The target is a bacterial DUF3791 domain-containing protein.

Target sequence: MDKKILEFITFTIGSIANSVHKSPSEIYKILKQTNIIDGYLVPAYDVLHTFSRQYLVNDIIEFLEEKGVKLC

Starting antibody Fv, numbered sequentially along each chain: VH: QVQLVQSGSEVKKPGASVTVSCKASGYNLLHYLAHWVRQAPGQGLEWIGWIVYINDAANYGQKFEDRVSMTRETSISTAYMELRSLRSDDTAVYYCLTSRIRRDSGIAYWGQGTLVTVSS VL: DIQMTQSPSTLSASVGDRVTITCRASQTVYQNLAWYQQKPGKAPNILIYKASDLKNGVPARFSGGGSGTEFTLTISGLQPDDFATYYCQQNYSLPITFGQGTKVEIK

Modelled complex:
């Protein structure tokens, strides 16, 4: 995995964790189980890293809700 | 229903520029990106680049990087592709496509195509 | 970039035949694979998305299979309207990429 993409995944997990007041470890497990890391963050890195932190966090929360997972 | 309508065909001389427009309707563009693809006569599909509607981030194929510009005007739901320094081998049908950034539907929606003919 | 390779490049067949076109990806695209049909002078029309999901309005004689790196498009009982060029396209990673095309011709 490219170092920049790994850093982006780490940033994203931390940003969500802060927003919903959950541990980064818990957020990682959820994003891995729902295939958001391998199926979205990695393949769409070129687009997603251009988003603001708040927009990215909100997008992923909505994506999780579409998959039946609520973080809040 | 998603619909993409492209500008009309163009005839250009070598060295000129062309701008093809692609107007979208039937959806919220903020969760989408536009792709541009061309097809020379009798040939396959060649990717040119993509642009994101929400922040206009763009990426171009290395072959086109020095000659192509992609822009968008979200207020009229329109993407633009300009190809500069035209040559005869740029003669092709140019297509716009749109897809969701998440790509969870697997569907790309296509414009009808714009024929650009470059001849001296 | 993910390279998509189709085989065969050209296929000669008769009405009523069962034909199969193969598409191979240079790395996994999971099930993010679409098949298109293109007739001369027209834009490509989607047939299959998500490797095997038939687009509404597409005849049931079209079917898609595979996942990961190996995919197939099958036409069971070829009809006159099916003589066209077919493309696979991955929608897993940017940039989106296409196979080189398979022309299905009348024998």
């Amino acid at each position: 995995m490219d170092k920049k993409i790994l850093e982006f995944i780490t940033f994203t997990i931390g940003s969500i964790a802060n927003s919903v007041h959950k541990s980064p470890s818990e957020i990682y497990k959820i994003l891995k189980q729902t295939n958001i890391i391998d199926g979205y963050l990695v393949p769409a890195y070129d687009v997603l890293h251009t988003f603001s932190r708040q927009y990215l966090v909100n997008d992923i929360i909505e994506f999780l809700e579409e998959k039946g997972v609520k973080l809040c | 229903q998603v619909q993409l309508v492209q500008s009309g065909s163009e005839v250009k001389k070598p060295g000129a520029s062309v701008t093809v427009s692609c107007k979208a309707s039937g959806y919220n563009l903020l969760h989408y990106l536009a792709h541009w693809v061309r097809q020379a006569p009798g040939q396959g599909l060649e990717w040119i680049g993509w642009i994101v509607y929400i922040n206009d981030a763009a990426n171009y194929g290395q072959k086109f990087e020095d000659r192509v510009s992609m822009t968008r005007e979200t207020s009229i739901s329109t993407a633009y592709m300009e190809l500069r320094s035209l040559r005869s081998d740029d003669t092709a049908v140019y297509y716009c496509l749109t897809s969701r950034i998440r790509r969870d539907s697997g569907i790309a929606y296509w414009g009808q195509g714009t024929l650009v003919t470059v001849s001296s | 970039d993910i390279q998509m390779t189709q085989s065969p490049s050209t296929l000669s067949a008769s009405v009523g035949d069962r034909v199969t076109i193969t598409c191979r990806a240079s790395q996994t695209v999971y099930q993010n694979l679409a098949w298109y049909q293109q007739k001369p002078g027209k834009a490509p029309n989607i047939l299959i998305y998500k490797a095997s999901d038939l687009k509404n309005g597409v005849p049931a004689r079209f079917s898609g299979g595979g996942s990961g790196t190996e995919f197939t498009l099958t036409i069971s009982g070829l009809q006159p309207d099916d003589f066209a060029t077919y493309y696979c396209q991955q929608n897993y990673s940017l940039p989106i990429t296409f196979g080189q095309g398979t022309k299905v011709e009348i024998k």

All structures and binding effects described here come from computational prediction, not from measurement.

## Mutant 1: VH Val52Ser

VH Val52, in CDR-H2, rests against target Val47. Replacing it with serine leaves predicted binding about where it was, so the starting design is kept. The smaller, polar serine only grazes target Val47 and Phe51, while VH His31 gains a hydrogen bond to target Asp59. Either the valine contributes little or the new bond offsets its loss.

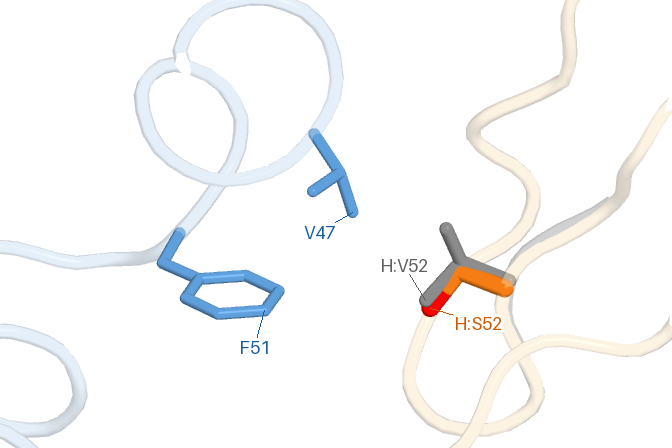
VH Val52Ser beside target Val47 and Phe51, with the old side chain gray, the new one orange and target residues blue. Only one of the repeated predictions is pictured each time, with dashes for its possible hydrogen bonds; only those that persist from model to model count as bonds in the text.

## Mutant 2: VH Ile101Leu/VL Leu94Ile

VH Ile101, in CDR-H3, sits against target Tyr40, Val47 and Phe51, while VL Leu94, in CDR-L3, brushes target Pro43 and Val47. This mutant's affinity is estimated to be lower than that of the starting design. It cannot be placed reliably on the target. Both replacements merely move a branch point, suggesting that shape matters at one or both sites.

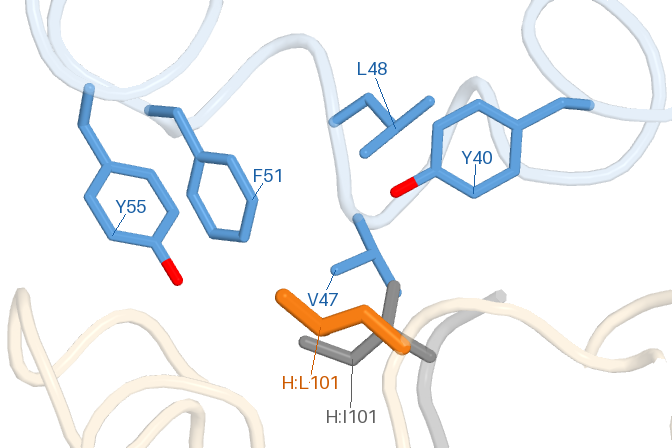
VH Ile101Leu among target Tyr40, Val47, Leu48, Phe51 and Tyr55.

## Mutant 3: VH Leu30Asn/His31Arg/Ile54His

In CDR-H1, VH Leu30 grazes target Tyr55 and VH His31 hydrogen-bonds to it. In CDR-H2, VH Ile54 lies against target Phe51 and Tyr55. The predicted binding outlook is strongly positive, and this becomes the best design so far.

VH Asn30 and Arg31 each hydrogen-bond to target Tyr55 and pack against it, while VH His54 keeps both aromatic neighbors. The arginine also lies along target Asp59 and forms salt bridges with Asp59 and Glu62. A long, positive side chain reaching an acidic helix face is a plausible source of the gain, but the three replacements arrive together and share the credit.

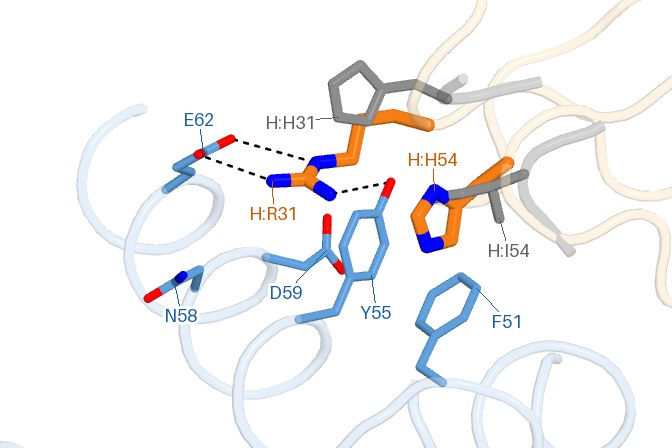
VH His31Arg and Ile54His with target Phe51, Tyr55, Asn58, Asp59 and Glu62.

## Mutant 4: VL Tyr92Ile

VL Tyr92, in CDR-L3, leans on target Pro43 and hydrogen-bonds to the backbone of target Asp38. The computed result for isoleucine is much weaker binding than the best design so far. It still meets the proline but has no hydroxyl for the hydrogen bond, which probably explains part of the loss. Packing also shifts elsewhere: VH Val52 and Ile101 pick up target Phe51, while VH Ile101 leaves target Tyr40 and VH Asp104 leaves target Phe63.

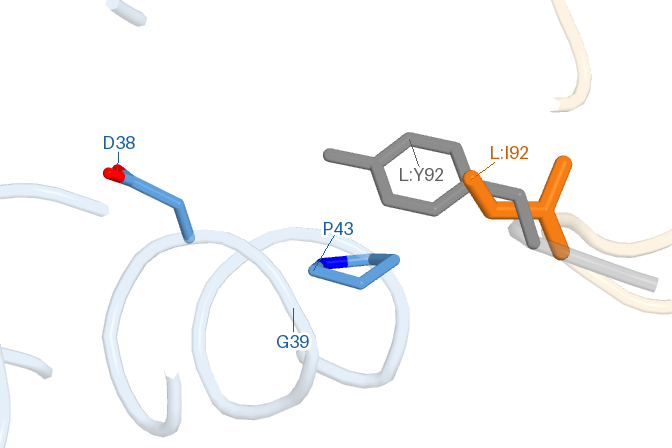
VL Tyr92Ile beside target Asp38, Gly39 and Pro43.

## Mutant 5: VH Asn55Ser

VH Asn55, in CDR-H2, hydrogen-bonds to both the backbone and the side chain of target Thr50. The binder with serine is predicted to be a far weaker hit than the best design so far. Serine hardly reaches the threonine, so polarity without enough length seems insufficient. VH Arg31 also loses its hold on target Tyr55, and VL Tyr92 its bond to target Asp38. Added packing on target Val47 and Phe51 apparently cannot compensate.

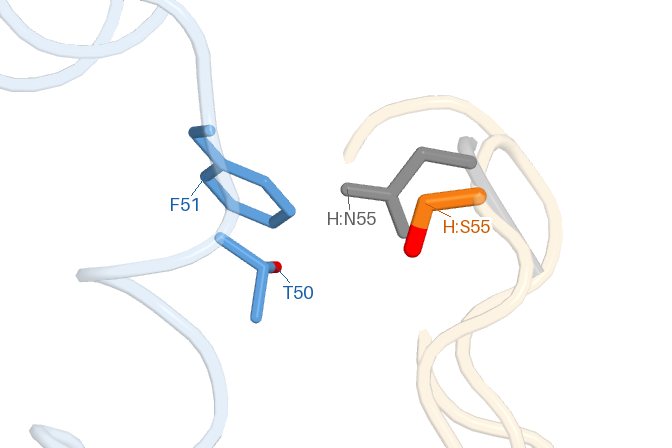
VH Asn55Ser beside target Thr50 and Phe51.

## Mutant 6: VH His54Phe

VH His54 touches the rings of target Phe51 and Tyr55. Compared with the best design so far, phenylalanine produces looser binding in the model. It keeps target Tyr55 but loses Phe51, although VH Leu33 now meets target Val47. Aromatic neighbors do not guarantee a home for any ring, and the smaller, polar histidine may simply fit better.

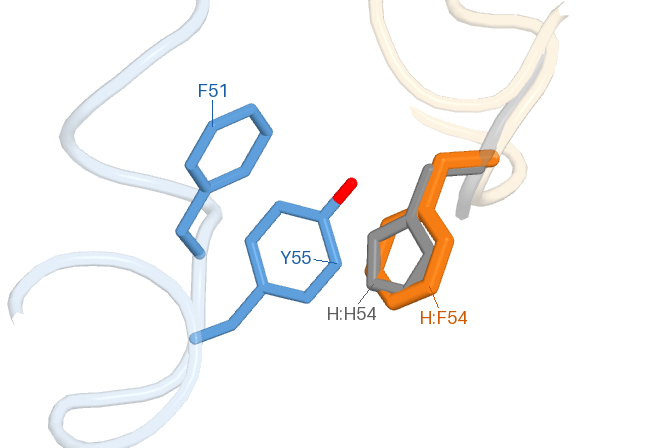
VH His54Phe beside target Phe51 and Tyr55.

## Mutant 7: VH Arg100Ile/VL Tyr92His/VL Ser93Gly

VH Arg100, in CDR-H3, forms a salt bridge with target Glu66. VL Tyr92 engages target Asp38 and Pro43, and VL Ser93 skims that proline. The computed outlook is strongly negative against the best design so far, and no dependable binding geometry emerges. Removing the charge, shortening the aromatic side chain and loosening CDR-L3 with glycine could each contribute.

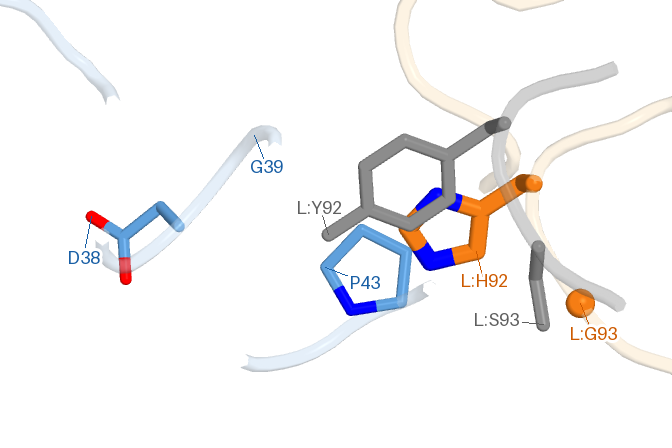
VL Tyr92His and Ser93Gly, laid onto the earlier design's pose, near target Asp38, Gly39 and Pro43.

## Mutant 8: VH His54Arg

This replacement puts a long, charged side chain where VH His54 meets target Phe51 and Tyr55. It is predicted to impair binding severely relative to the best design so far. The mutant's placement is too uncertain to read contacts from, but a flexible arginine plausibly suits this aromatic patch less well than a compact ring.

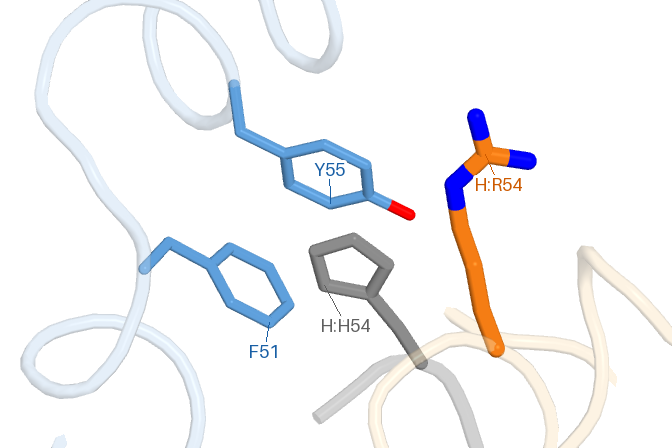
VH His54Arg, laid onto the earlier design's pose, near target Phe51 and Tyr55.

## Mutant 9: VH Arg100Ala/Arg102Phe

VH Arg100 pairs with target Glu66. Its CDR-H3 neighbor VH Arg102 lies against target Tyr40 and Phe63, hydrogen-bonds to the Asp59 backbone, and forms salt bridges with Asp59, Glu62 and Glu66. Affinity is estimated to be far lower than that of the best design so far, with no trustworthy bound arrangement. Stripping positive charge from a loop facing an acidic patch is the likely cause, though the two replacements cannot be separated here.

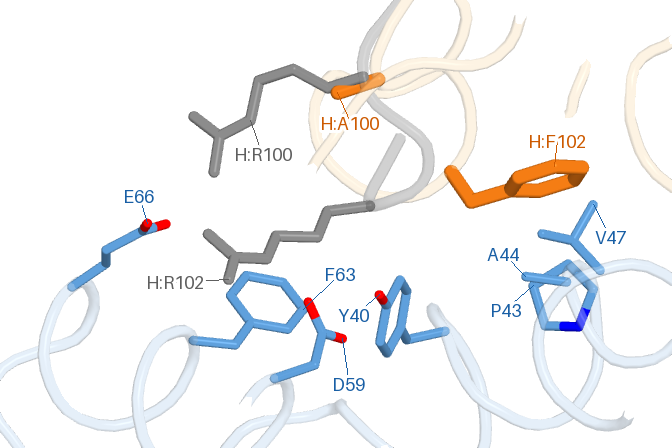
VH Arg100Ala and Arg102Phe with target Tyr40, Pro43, Ala44, Val47, Asp59, Phe63 and Glu66.

## Mutant 10: VH Ala34Met/His54Arg/Arg100Glu

VH Ala34, in CDR-H1, has no persistent target contact, VH His54 touches target Phe51 and Tyr55, and VH Arg100 pairs with target Glu66. Binding is computed to be much weaker than for the best design so far.

VH Arg54 retains only target Tyr55, and neither VH Met34 nor Glu100 makes a lasting contact. VH Arg31 gains a salt bridge to target Glu66 but gives up Tyr55 and its packing on Asp59. VH His54Arg is already unfavorable alone, and a glutamate near the acidic patch may add repulsion.

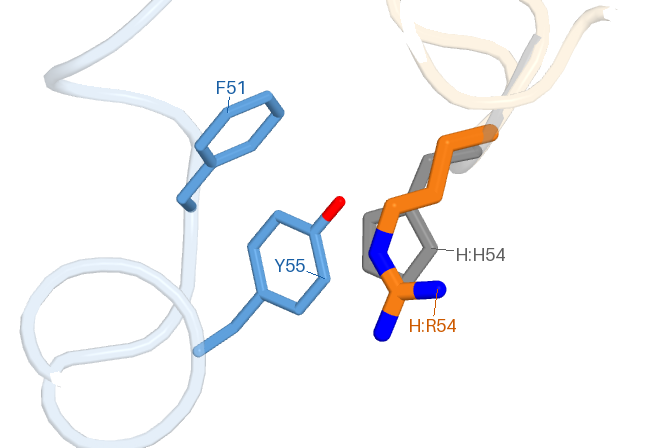
VH His54Arg beside target Phe51 and Tyr55.

## Mutant 11: VH Leu33Val/Arg102Lys/Asp104Asn

VH Leu33, in CDR-H1, grazes target Val47, and VH Arg102 spans the acidic patch. VH Asp104, in CDR-H3, touches target Phe63 and sits near the like-charged Glu66. This binder is modelled as a far weaker hit than the best design so far, and its position on the target is unresolved. Lysine keeps the charge but lacks arginine's flat guanidinium group, which can engage several partners at once. That may matter, though the other replacements could also be responsible.

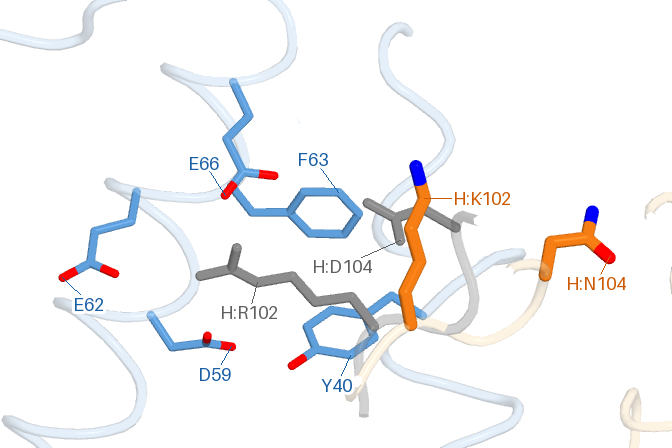
VH Arg102Lys and Asp104Asn, laid onto the earlier design's pose, with target Tyr40, Asp59, Glu62, Phe63 and Glu66.

## Mutant 12: VH Val52Ser/Ala108Leu

VH Val52 rests on target Val47, while VH Ala108, in CDR-H3, makes no regular target contact. Together the replacements produce tighter predicted binding than the best design so far, and both are carried forward.

VH Ser52 only brushes target Val47 and Phe51, and VH Leu108 finds no steady partner on the target. Elsewhere, VH Leu33 settles against target Val47 and VH Ile101 against target Phe51, but both contacts also appear in losing mutants and do not explain the gain. Since the serine alone is neutral in the starting design, the leucine may help indirectly, but it is never tested by itself.

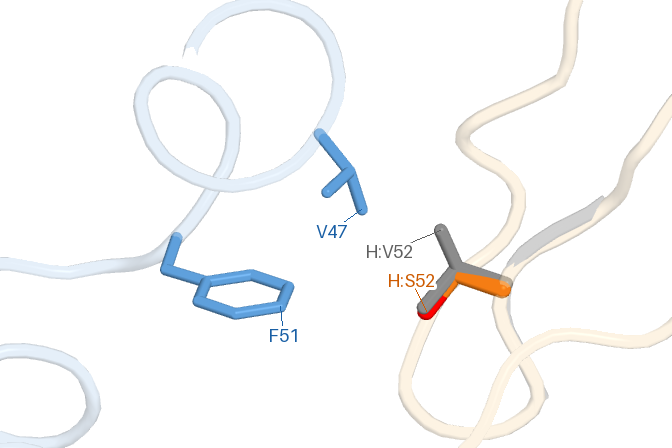
VH Val52Ser beside target Val47 and Phe51.

## Mutant 13: VH Asp56Gly

VH Asp56, in CDR-H2, has no lasting contact with the target. The predicted outlook for glycine is positive, and this mutant takes over as the best design so far. Glycine makes no steady contact either, but VH Ser52 now packs against target Phe51, while VH Ile101 leaves target Val47. These shifts offer no clear explanation. Glycine may ease the loop's turn beside VH Asn55, or shedding a negative charge may suit this acidic surface.

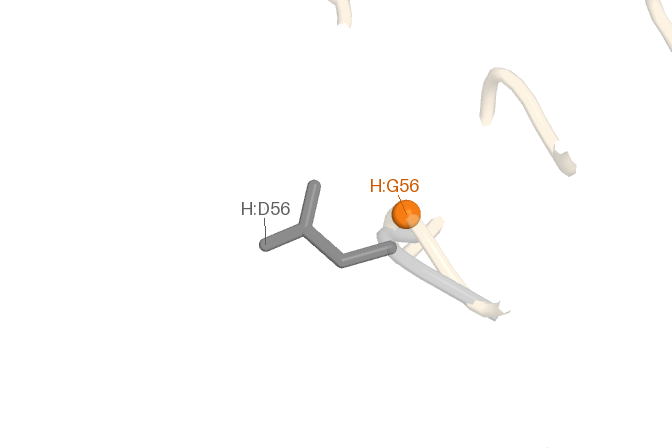
VH Asp56Gly, with no target residue close enough to be drawn.

## Mutant 14: VH Arg102Ser

Here VH Arg102, the partner of target Tyr40, Asp59, Glu62, Phe63 and Glu66, is replaced on its own. The computation gives much weaker binding than for the best design so far. Serine loses the salt bridges and the backbone hydrogen bond, and scarcely reaches the two rings. Packing of VH Arg31 on target Asp59 and of VH Ser52 on target Phe51 also disappears. This is the clearest evidence that the arginine anchors the modelled interface.

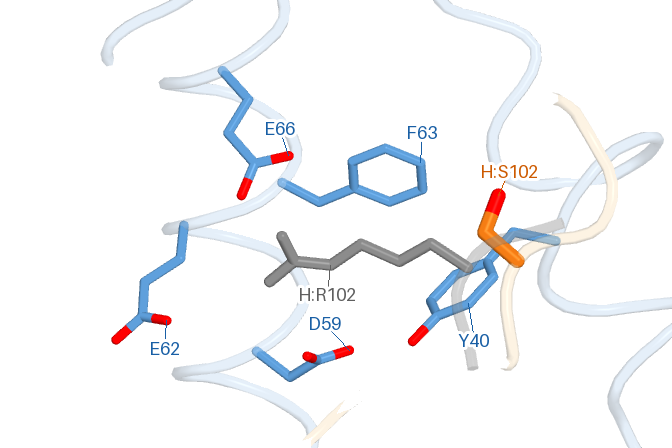
VH Arg102Ser with target Tyr40, Asp59, Glu62, Phe63 and Glu66.

## Mutant 15: VH Ala57Gln/Arg102Tyr

VH Ala57, in CDR-H2, sits against target Thr50, and VH Arg102 holds the acidic patch and its adjoining rings. The binder with both replacements is expected to be a far weaker hit than the best design so far. No reliable complex is found. Tyrosine could pack against rings but cannot replace the salt bridges, and glutamine may crowd the threonine.

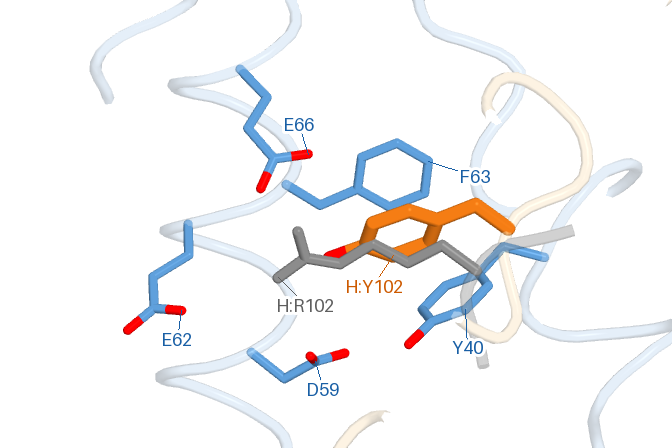
VH Arg102Tyr with target Tyr40, Asp59, Glu62, Phe63 and Glu66.

## Mutant 16: VH Asn55Leu/Arg102Val

VH Asn55 hydrogen-bonds to target Thr50 and touches target Phe51, while VH Arg102 bridges target Asp59, Glu62 and Glu66. Compared with the best design so far, these replacements produce much looser predicted binding. The bound geometry is uncertain, but neither hydrocarbon side chain can supply the original polar interactions, a likely reason that agrees with the single replacements at both sites.

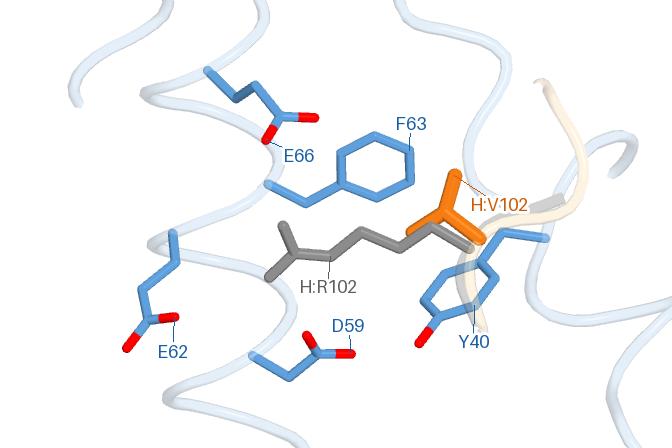
VH Arg102Val, laid onto the earlier design's pose, with target Tyr40, Asp59, Glu62, Phe63 and Glu66.

## The resulting design

The best design overall is mutant 13, which carries VH Leu30Asn/His31Arg/Val52Ser/Ile54His/Asp56Gly/Ala108Leu and an unchanged VL. It is predicted to bind far better than the starting design, and its interface is modelled with confidence.

Final sequence: VH: QVQLVQSGSEVKKPGASVTVSCKASGYNLNRYLAHWVRQAPGQGLEWIGWISYHNGAANYGQKFEDRVSMTRETSISTAYMELRSLRSDDTAVYYCLTSRIRRDSGILYWGQGTLVTVSS VL: DIQMTQSPSTLSASVGDRVTITCRASQTVYQNLAWYQQKPGKAPNILIYKASDLKNGVPARFSGGGSGTEFTLTISGLQPDDFATYYCQQNYSLPITFGQGTKVEIK

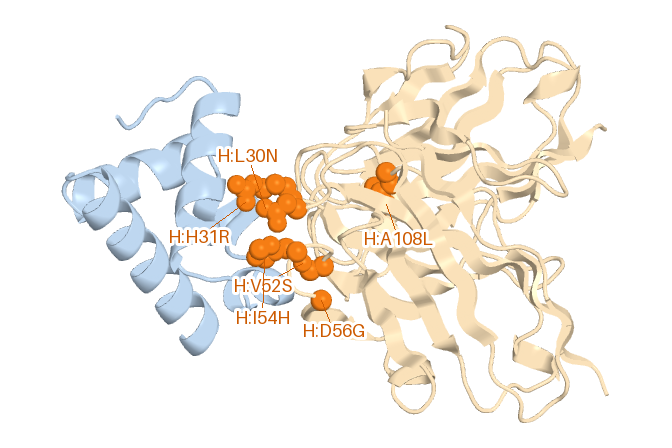
The whole final complex, with the target pale blue, the binder pale orange and side chains that differ from the start as orange spheres.

## What this target wants from a binder

The predictions favor arginines facing the acidic helix surface of target Asp59, Glu62 and Glu66. VH Arg102 is the best supported, combining charge, hydrogen bonding and packing, and every mutant that replaces it fares far worse. VH Arg31 and Arg100 add salt bridges, although neither position is changed alone.

They also favor polar side chains with enough reach to bond to the target's backbone: VH Asn55 at target Thr50, and VL Tyr92 at target Asp38. Around target Tyr40, Val47, Phe51 and Tyr55, close fit appears to matter. VH Leu33, Trp50 and Ile101 and VL Leu94 provide hydrophobic packing, and histidine at VH 54 is preferred over phenylalanine or arginine. Positions without direct contact can help too, as with VH Gly56 and perhaps VH Leu108 alongside Ser52.

The predictions argue against removing or reversing positive charge in CDR-H3, shortening the hydrogen-bonding side chains at VH 55 and VL 92, and assuming that a chemically similar replacement will preserve the fit.